Researcher: The target is a putative pre-16S rRNA nuclease from the Terrabacteria group: MLGLDVGDKRIGLALSDPTRFLASGLTVYERTNWRRDVGTITELGRRHGVTGAVIGLPLNLLGEPTDQTGKVRLFGERLAARSGWPIVYFDEALSTVEATERLAAAGVRRAKRRAIVDQAAATIILQRYLDRQRARD

The starting design is an 82-residue minibinder: MKKEEWKKLLKKDQKETADYVESLAKKGMEKEIFEMFLFFLEQGVKAEKFIKQLEVLSELDEKSAKTIEKLADKMKEYVKNQ

Predicted starting complex, target first:
């Protein structure tokens, strides 16, 4: 599985291990144009044996789409078309809430929690997906 | 005037609201944060959702943690008395 944090200028990428148990950061992709973006990400994912992707979906406090939501969905549609991968969307805010609660429960210091949450958005989104899939099984 | 700015903020991603609240907390503007909470409730935001966002922020920001925790407690008391 590939995890994506899609921004206007950069896309954060995370990768699961072959057993789909643990997510880790892969790279940060600097965007150019949408065709090159999806082509490069597809090639990168195929080199790592990726067969599907999870994309973080930003929403407002009412749970409604924002302008950014539309951009992220359009990117996901274009990636699906280029790669043939199934795309799953996860609420970005809920993933951050769950990650913060787990770090606090584990006794991680606040400063370290902040660094993890700020710099690992794609990893957090992917890890939440992997954890939810395990709970189903 | 504030309410028009807050209405625009509500239409943005939740991270943008969290960043704004954090900036106000660092300036000691607790009253404005509480007024924004009341306005957001009026717009249909679930109280527990806003309060949870504050609780997350307090767990990530040591400098503003006590201020934000106190605000979250006040908001919980407000909701309990409704």
């Amino acid at each position: 599985m590939l995890g994506l944090d899609v921004g206007d200028k950069r896309i954060g990428l995370a990768l699961s291990d072959p057993t789909r148990f643990l997510a880790s950061g892969l790279t940060v992709y600097e965007r150019t144009n949408w065709r090159r973006d999806v082509g490069t990400i597809t090639e990168l994912g195929r080199r790592h044996g990726v067969t599907g992707a999870v994309i973080g979906l930003p929403l407002n406090l009412l749970g409604e789409p924002t302008d950014q939501t539309g951009k992220v969905r359009l990117f996901g549609e274009r990636l699906a078309a280029r790669s043939g991968w199934p795309i799953v969307y996860f609420d970005e805010a809920l993933s951050t809430v769950e990650a913060t609660e787990r770090l606090a429960a584990a006794g991680v210091r606040r400063a370290k929690r902040r660094a993890i949450v700020d710099q690992a958005a794609a990893t957090i989104i992917l890890q939440r997906y992997l954890d939810r899939q395990r709970a189903r099984d | 005037m504030k309410k028009e700015e807050w209405k625009k903020l509500l239409k943005k991603d939740q991270k943008e609201t969290a960043d704004y609240v954090e900036s106000l907390a660092k300036k000691g503007m607790e009253k404005e944060i509480f007024e924004m909470f009341l306005f957001f409730l009026e717009q249909g935001v679930k109280a527990e959702k806003f309060i949870k966002q504050l609780e997350v922020l307090s767990e990530l920001d040591e400098k503003s943690a006590k201020t934000i925790e106190k605000l979250a407690d006040k908001m919980k008391e407000y909701v309990k008395n409704q």

Where do they meet?

Modeller: On the target, the site spans a loop bearing Leu61 and Leu62, and a helical surface with Val97, Thr100, Val117 and arginines 110, 113 and 114. All structures and effects described here are computer predictions, not measurements.

Researcher: The first trial pairs Lys12→Tyr and Glu62→Met in the binder. What happens?

Modeller: Lys12 grazes target Asn60 and Thr66, while Glu62 rests against target Arg110. Predicted affinity falls sharply. No reliable complex emerges, and neither substitution can be blamed individually.

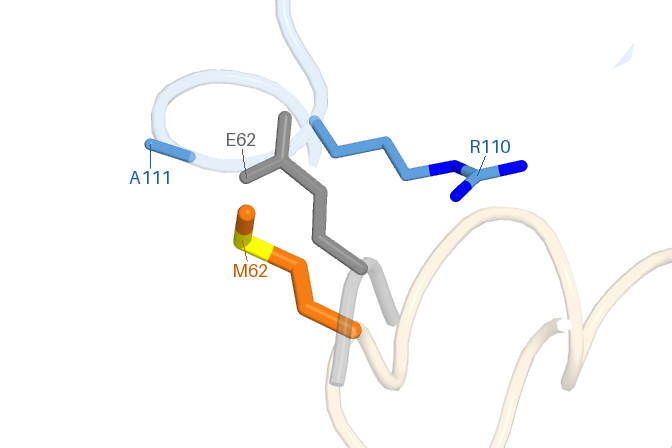
Glu62→Met beside target Arg110 and Ala111, with the old side chain gray, the new one orange and target residues blue. Throughout, dashed lines are the polar contacts of just the one model drawn; the description keeps to bonds found in a majority of the models.

Researcher: What about Asp61→Asn with Glu69→Lys?

Modeller: Loop residue Asp61 brushes target Arg114, and Glu69 forms a salt bridge with target Arg110. The pair is predicted to boost binding, and both carry forward. Asn61 only skims those arginines and Lys69 has no lasting partner, so the contacts leave the gain unexplained.

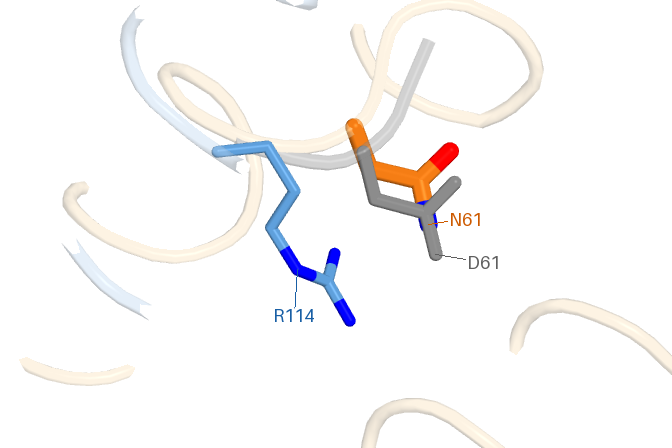
Asp61→Asn near target Arg114.

Researcher: And Gln14→Ser with Val56→Phe?

Modeller: Gln14 hydrogen-bonds to the target backbone at Leu59 and Asn60, and touches Leu61 and Ala93. Val56, in helix 4, meets target Val97 and Thr100. Predicted affinity is far lower than for the best design so far, with no dependable placement. Phenylalanine may crowd the helical surface, but either change could be responsible.

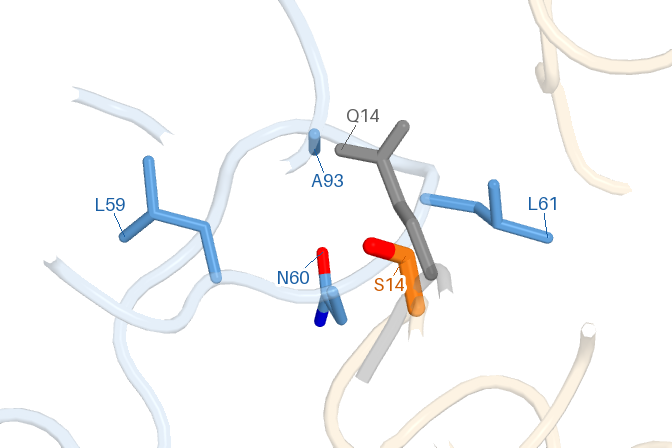
Gln14→Ser with target Leu59, Asn60, Leu61 and Ala93.

Researcher: What does Asp13→Pro do?

Modeller: Asp13, in the loop before helix 2, touches target Pro58 and hydrogen-bonds to Thr66. The substitution is expected to enhance affinity and is kept. Proline lies against both residues, and its ring may stiffen the binder loop in a suitable shape.

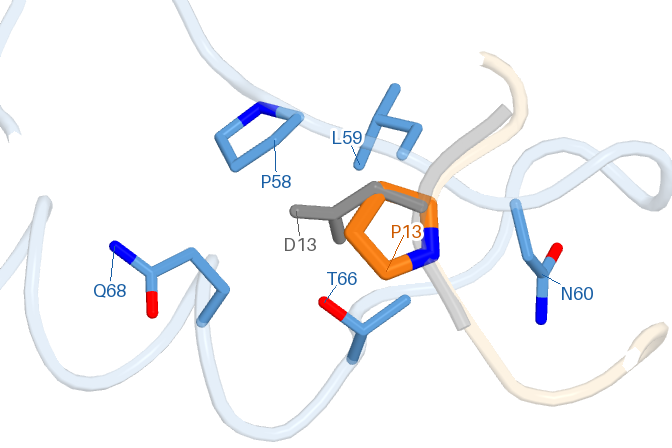
Asp13→Pro near target Pro58, Thr66 and Gln68.

Researcher: How does Gly44→Ala fare?

Modeller: Gly44, in the loop after helix 3, has only glancing contact with target Leu62. Alanine is predicted to diminish binding greatly, and no convincing arrangement remains. This turn may need backbone angles that favor glycine, or lack room for a methyl group.

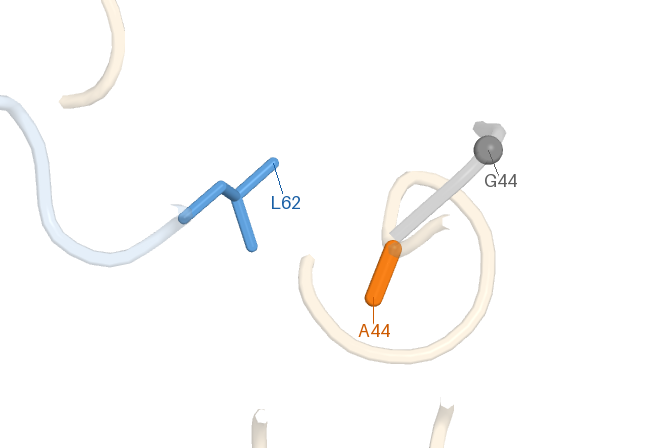
Gly44→Ala beside target Leu62.

Researcher: And Gln53→Met, in helix 4?

Modeller: Gln53 hardly reaches target Leu61. Predicted affinity rises, so methionine joins the best design so far. It settles against Leu61, probably suiting that hydrocarbon better than a polar amide does. Meanwhile, binder Leu10 gains a backbone hydrogen bond to target Asn60, as binder Gln14 loses contact there.

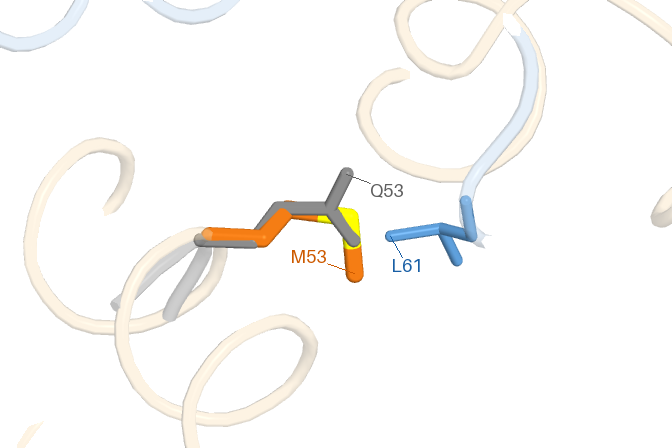
Gln53→Met beside target Leu61.

Researcher: What comes of Phe40→Val?

Modeller: Phe40 reaches from helix 3 to target Leu61. Predicted affinity hardly moves, and phenylalanine stays. Valine loses the contact, as does binder Met53, but binder Leu10 shifts from target Leu62 to Leu61, perhaps compensating.

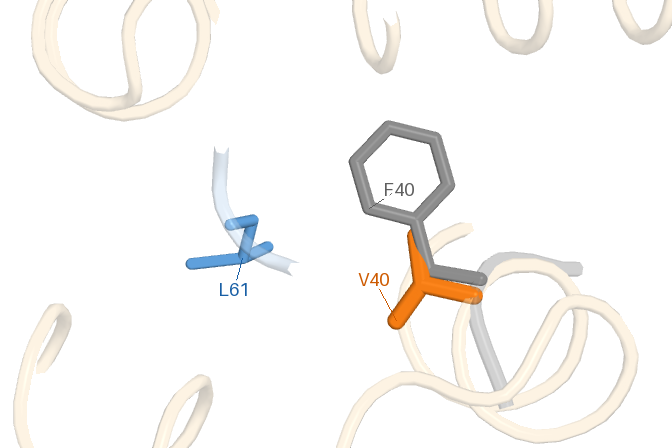
Phe40→Val near target Leu61.

Researcher: And Phe40→Tyr?

Modeller: This replaces the same ring against target Leu61. Predicted affinity is about level, so it is not adopted. Tyrosine preserves the contact, and its hydroxyl apparently adds little.

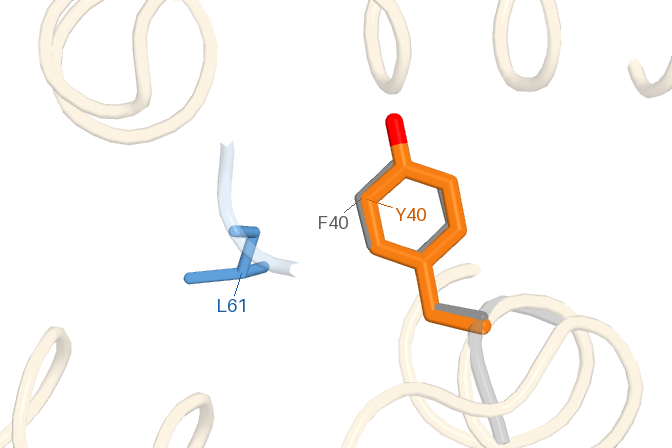
Phe40→Tyr near target Leu61.

Researcher: What about Ser58→Gly, in helix 4?

Modeller: Ser58 hydrogen-bonds through its backbone to target Arg110. Binding is predicted to stay similar, and serine remains. Glycine makes the same bond, which needs no side chain, while binder Asn61 gains one to target Arg114.

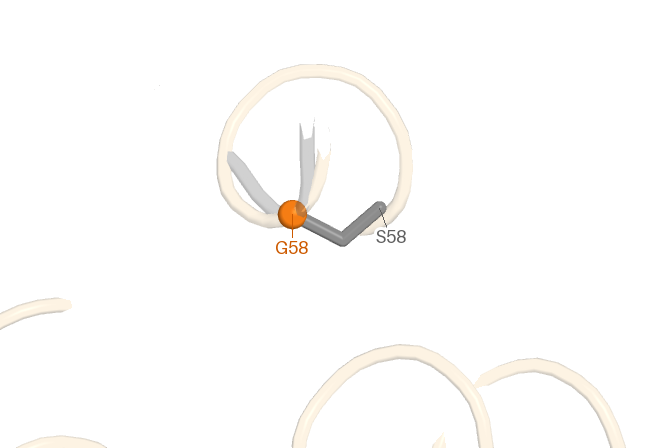
Ser58→Gly in the binder.

Researcher: How about Leu10→Lys with Glu59→Asp?

Modeller: Leu10, in helix 1, touches target Leu62 besides bonding to Asn60. Glu59 meets target Thr100 and forms salt bridges with Arg110 and Arg113. The pair is expected to reduce affinity substantially and is dropped. Lysine retains leucine's contacts, but the shorter aspartate loses the Arg110 bridge. Either that loss or a charge beside target Leu62 could matter.

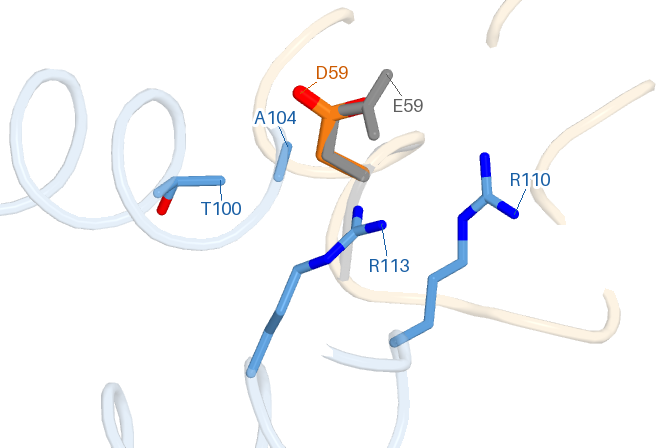
Glu59→Asp with target Thr100, Arg110 and Arg113.

Researcher: What does Leu60→Gln do?

Modeller: Leu60, in helix 4, nestles among target Thr100, Arg113, Arg114 and Val117. Predicted affinity falls steeply. Glutamine hydrogen-bonds to Thr100 but loses Arg113 and Val117. New salt bridges elsewhere seem unable to make up for the lost nonpolar fit.

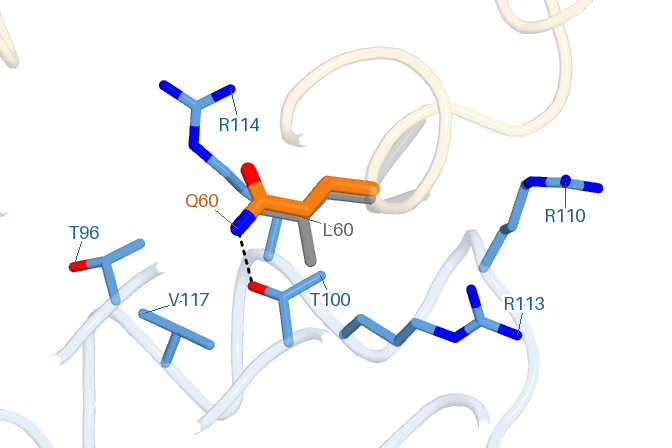
Leu60→Gln among target Thr100, Arg113, Arg114 and Val117.

Researcher: And Leu60→Phe?

Modeller: Against leucine, with those same four contacts, predicted affinity is much lower. The ring keeps three but loses target Arg113. Since phenylalanine is also hydrophobic, shape probably matters here too, and leucine stays.

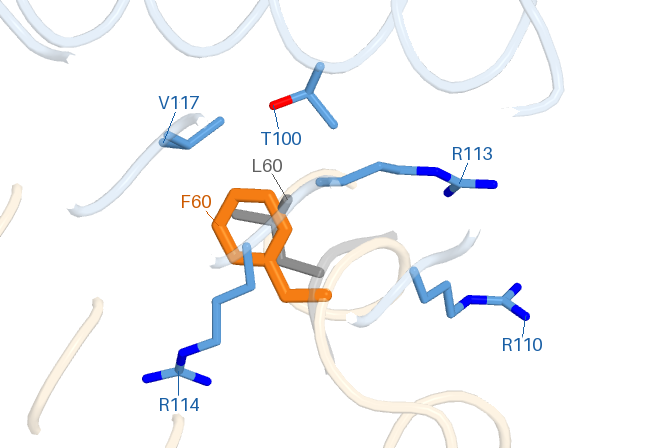
Leu60→Phe among target Thr100, Arg113, Arg114 and Val117.

Researcher: What happens with Lys49→Arg, in helix 4?

Modeller: Lys49 lies along target Leu61 and hydrogen-bonds to its backbone. Affinity is expected to hold steady, so lysine is retained. Arginine keeps both interactions and adds a salt bridge to target Asp91, whose benefit may be offset by displacing water from the charges.

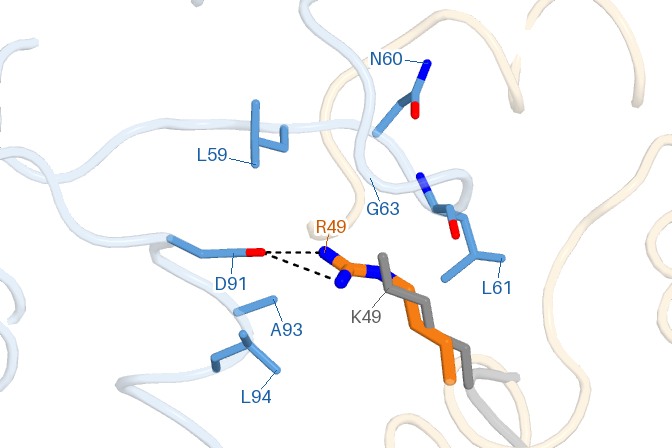
Lys49→Arg near target Leu61 and Asp91.

Researcher: And Lys52→Trp, one turn along?

Modeller: Lys52 rests on target Val97 and forms a salt bridge with Glu101. Tryptophan is predicted to diminish binding markedly and is discarded. It touches target Leu94 and Val97 but gives up the bridge, suggesting that charge pairing matters more here than added bulk.

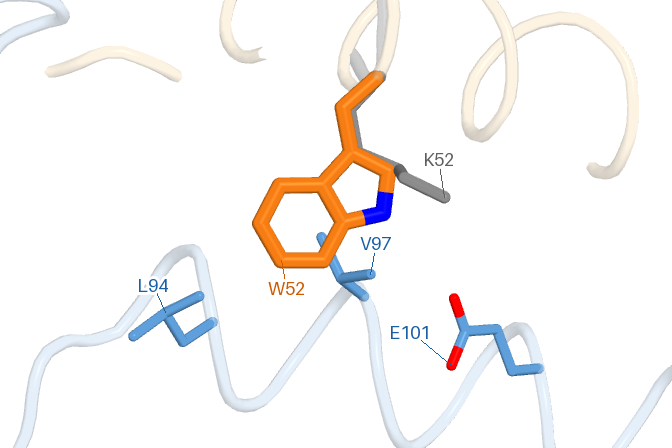
Lys52→Trp with target Leu94, Val97 and Glu101.

Researcher: What about Lys11→Leu, in helix 1?

Modeller: Lys11 only skims target Asn60 and Thr66. Predicted affinity is essentially unchanged, and lysine stays. Leucine remains equally peripheral, which may explain it, although binder Leu10 loses its bond to target Asn60.

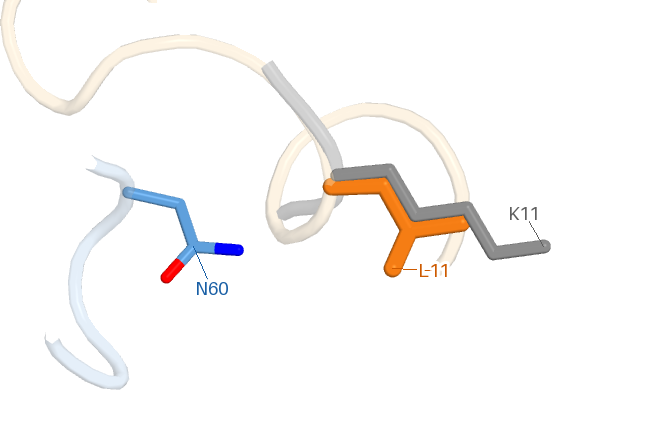
Lys11→Leu near target Asn60.

Researcher: How does Gln14→Tyr compare?

Modeller: Gln14, in helix 2, now touches target Leu61 and bonds backbone to backbone with Leu59. Little change in affinity is expected, so glutamine remains. Tyrosine preserves both and reaches target Ala93, while binder Glu59 slips off target Thr100. The amide seems dispensable, though that does not settle serine's earlier role.

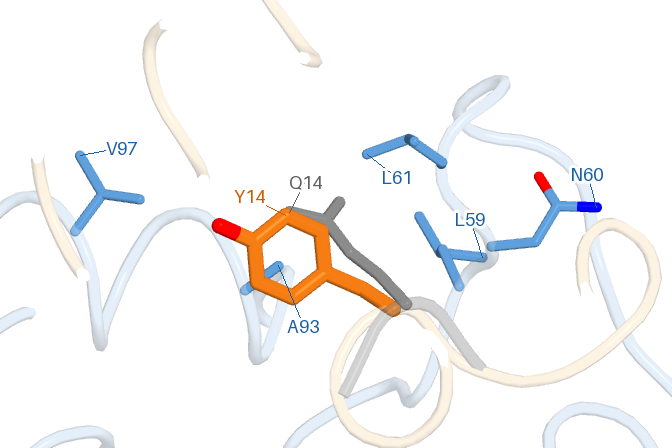
Gln14→Tyr with target Leu59, Leu61 and Ala93.

Researcher: And Pro13→His?

Modeller: Pro13 at this stage contacts target Pro58, Thr66 and Gln68. Histidine is expected to reduce affinity considerably, so proline stays. Of those contacts only Pro58 survives, and binder Leu10 loses its backbone bond. As with aspartate, the loop may be less well shaped without proline.

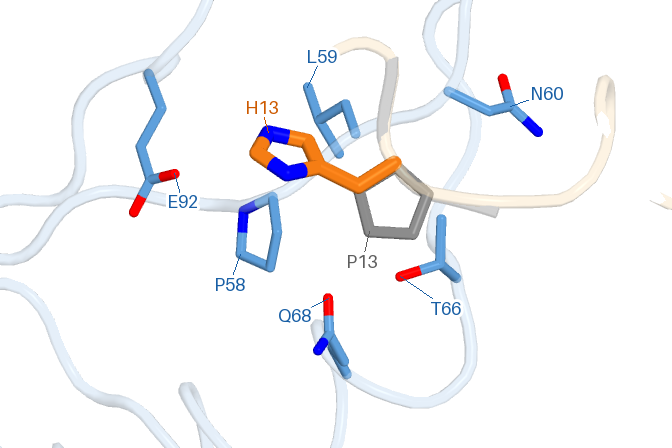
Pro13→His near target Pro58, Thr66 and Gln68.

Researcher: What does Val45→Gln do?

Modeller: Loop residue Val45 sits against target Leu61 and Leu62. Predicted affinity is far lower, and valine is retained. Glutamine touches both, so the contacts alone do not explain it, but burying a polar amide against leucines is plausibly costly.

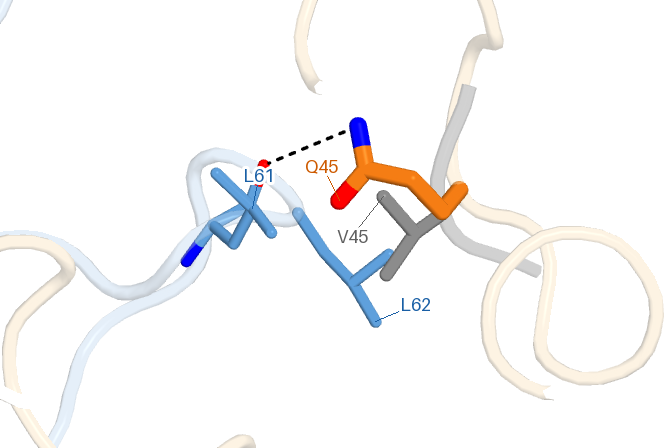
Val45→Gln beside target Leu61 and Leu62.

Researcher: Which design is best overall?

Modeller: The one carrying Asp13→Pro, Gln53→Met, Asp61→Asn and Glu69→Lys: MKKEEWKKLLKKPQKETADYVESLAKKGMEKEIFEMFLFFLEQGVKAEKFIKMLEVLSELNEKSAKTIKKLADKMKEYVKNQ

Its predicted affinity is much higher than the starting design's, and its interface is modelled with confidence.

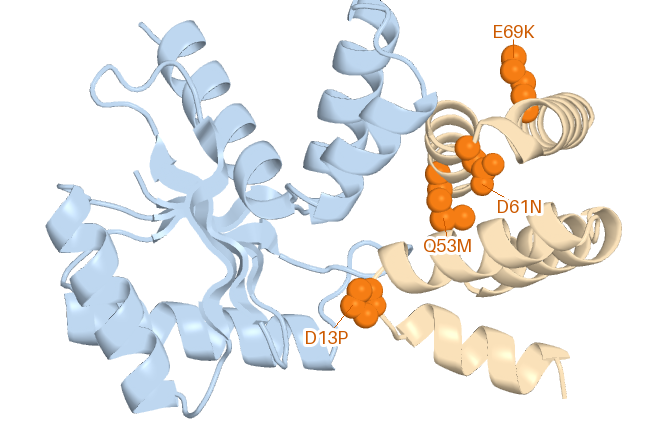
The final complex, with the target pale blue, the binder pale orange and side chains that differ from the start as orange spheres.

Researcher: What does this target want from a binder?

Modeller: The predictions favor nonpolar cover for target Leu61 and Leu62, notably from binder Val45 and Met53, with glycine at binder position 44. Alongside, they favor binder Pro13 against target Pro58, Thr66 and Gln68.

On the helical surface, they favor binder Leu60 between target Thr100 and Val117, and binder Lys52 paired with target Glu101. Binder Leu10, Val56 and Glu59 are sensible to keep, though each changes only in a paired trial. Binder positions 11, 14, 40, 49 and 58 tolerate some variation.

The predictions disfavor glutamine at binder positions 45 and 60, large aromatic rings at 52 and 60, histidine at 13 and even alanine at 44. Matching shape and polarity appears to matter more than simply adding contacts.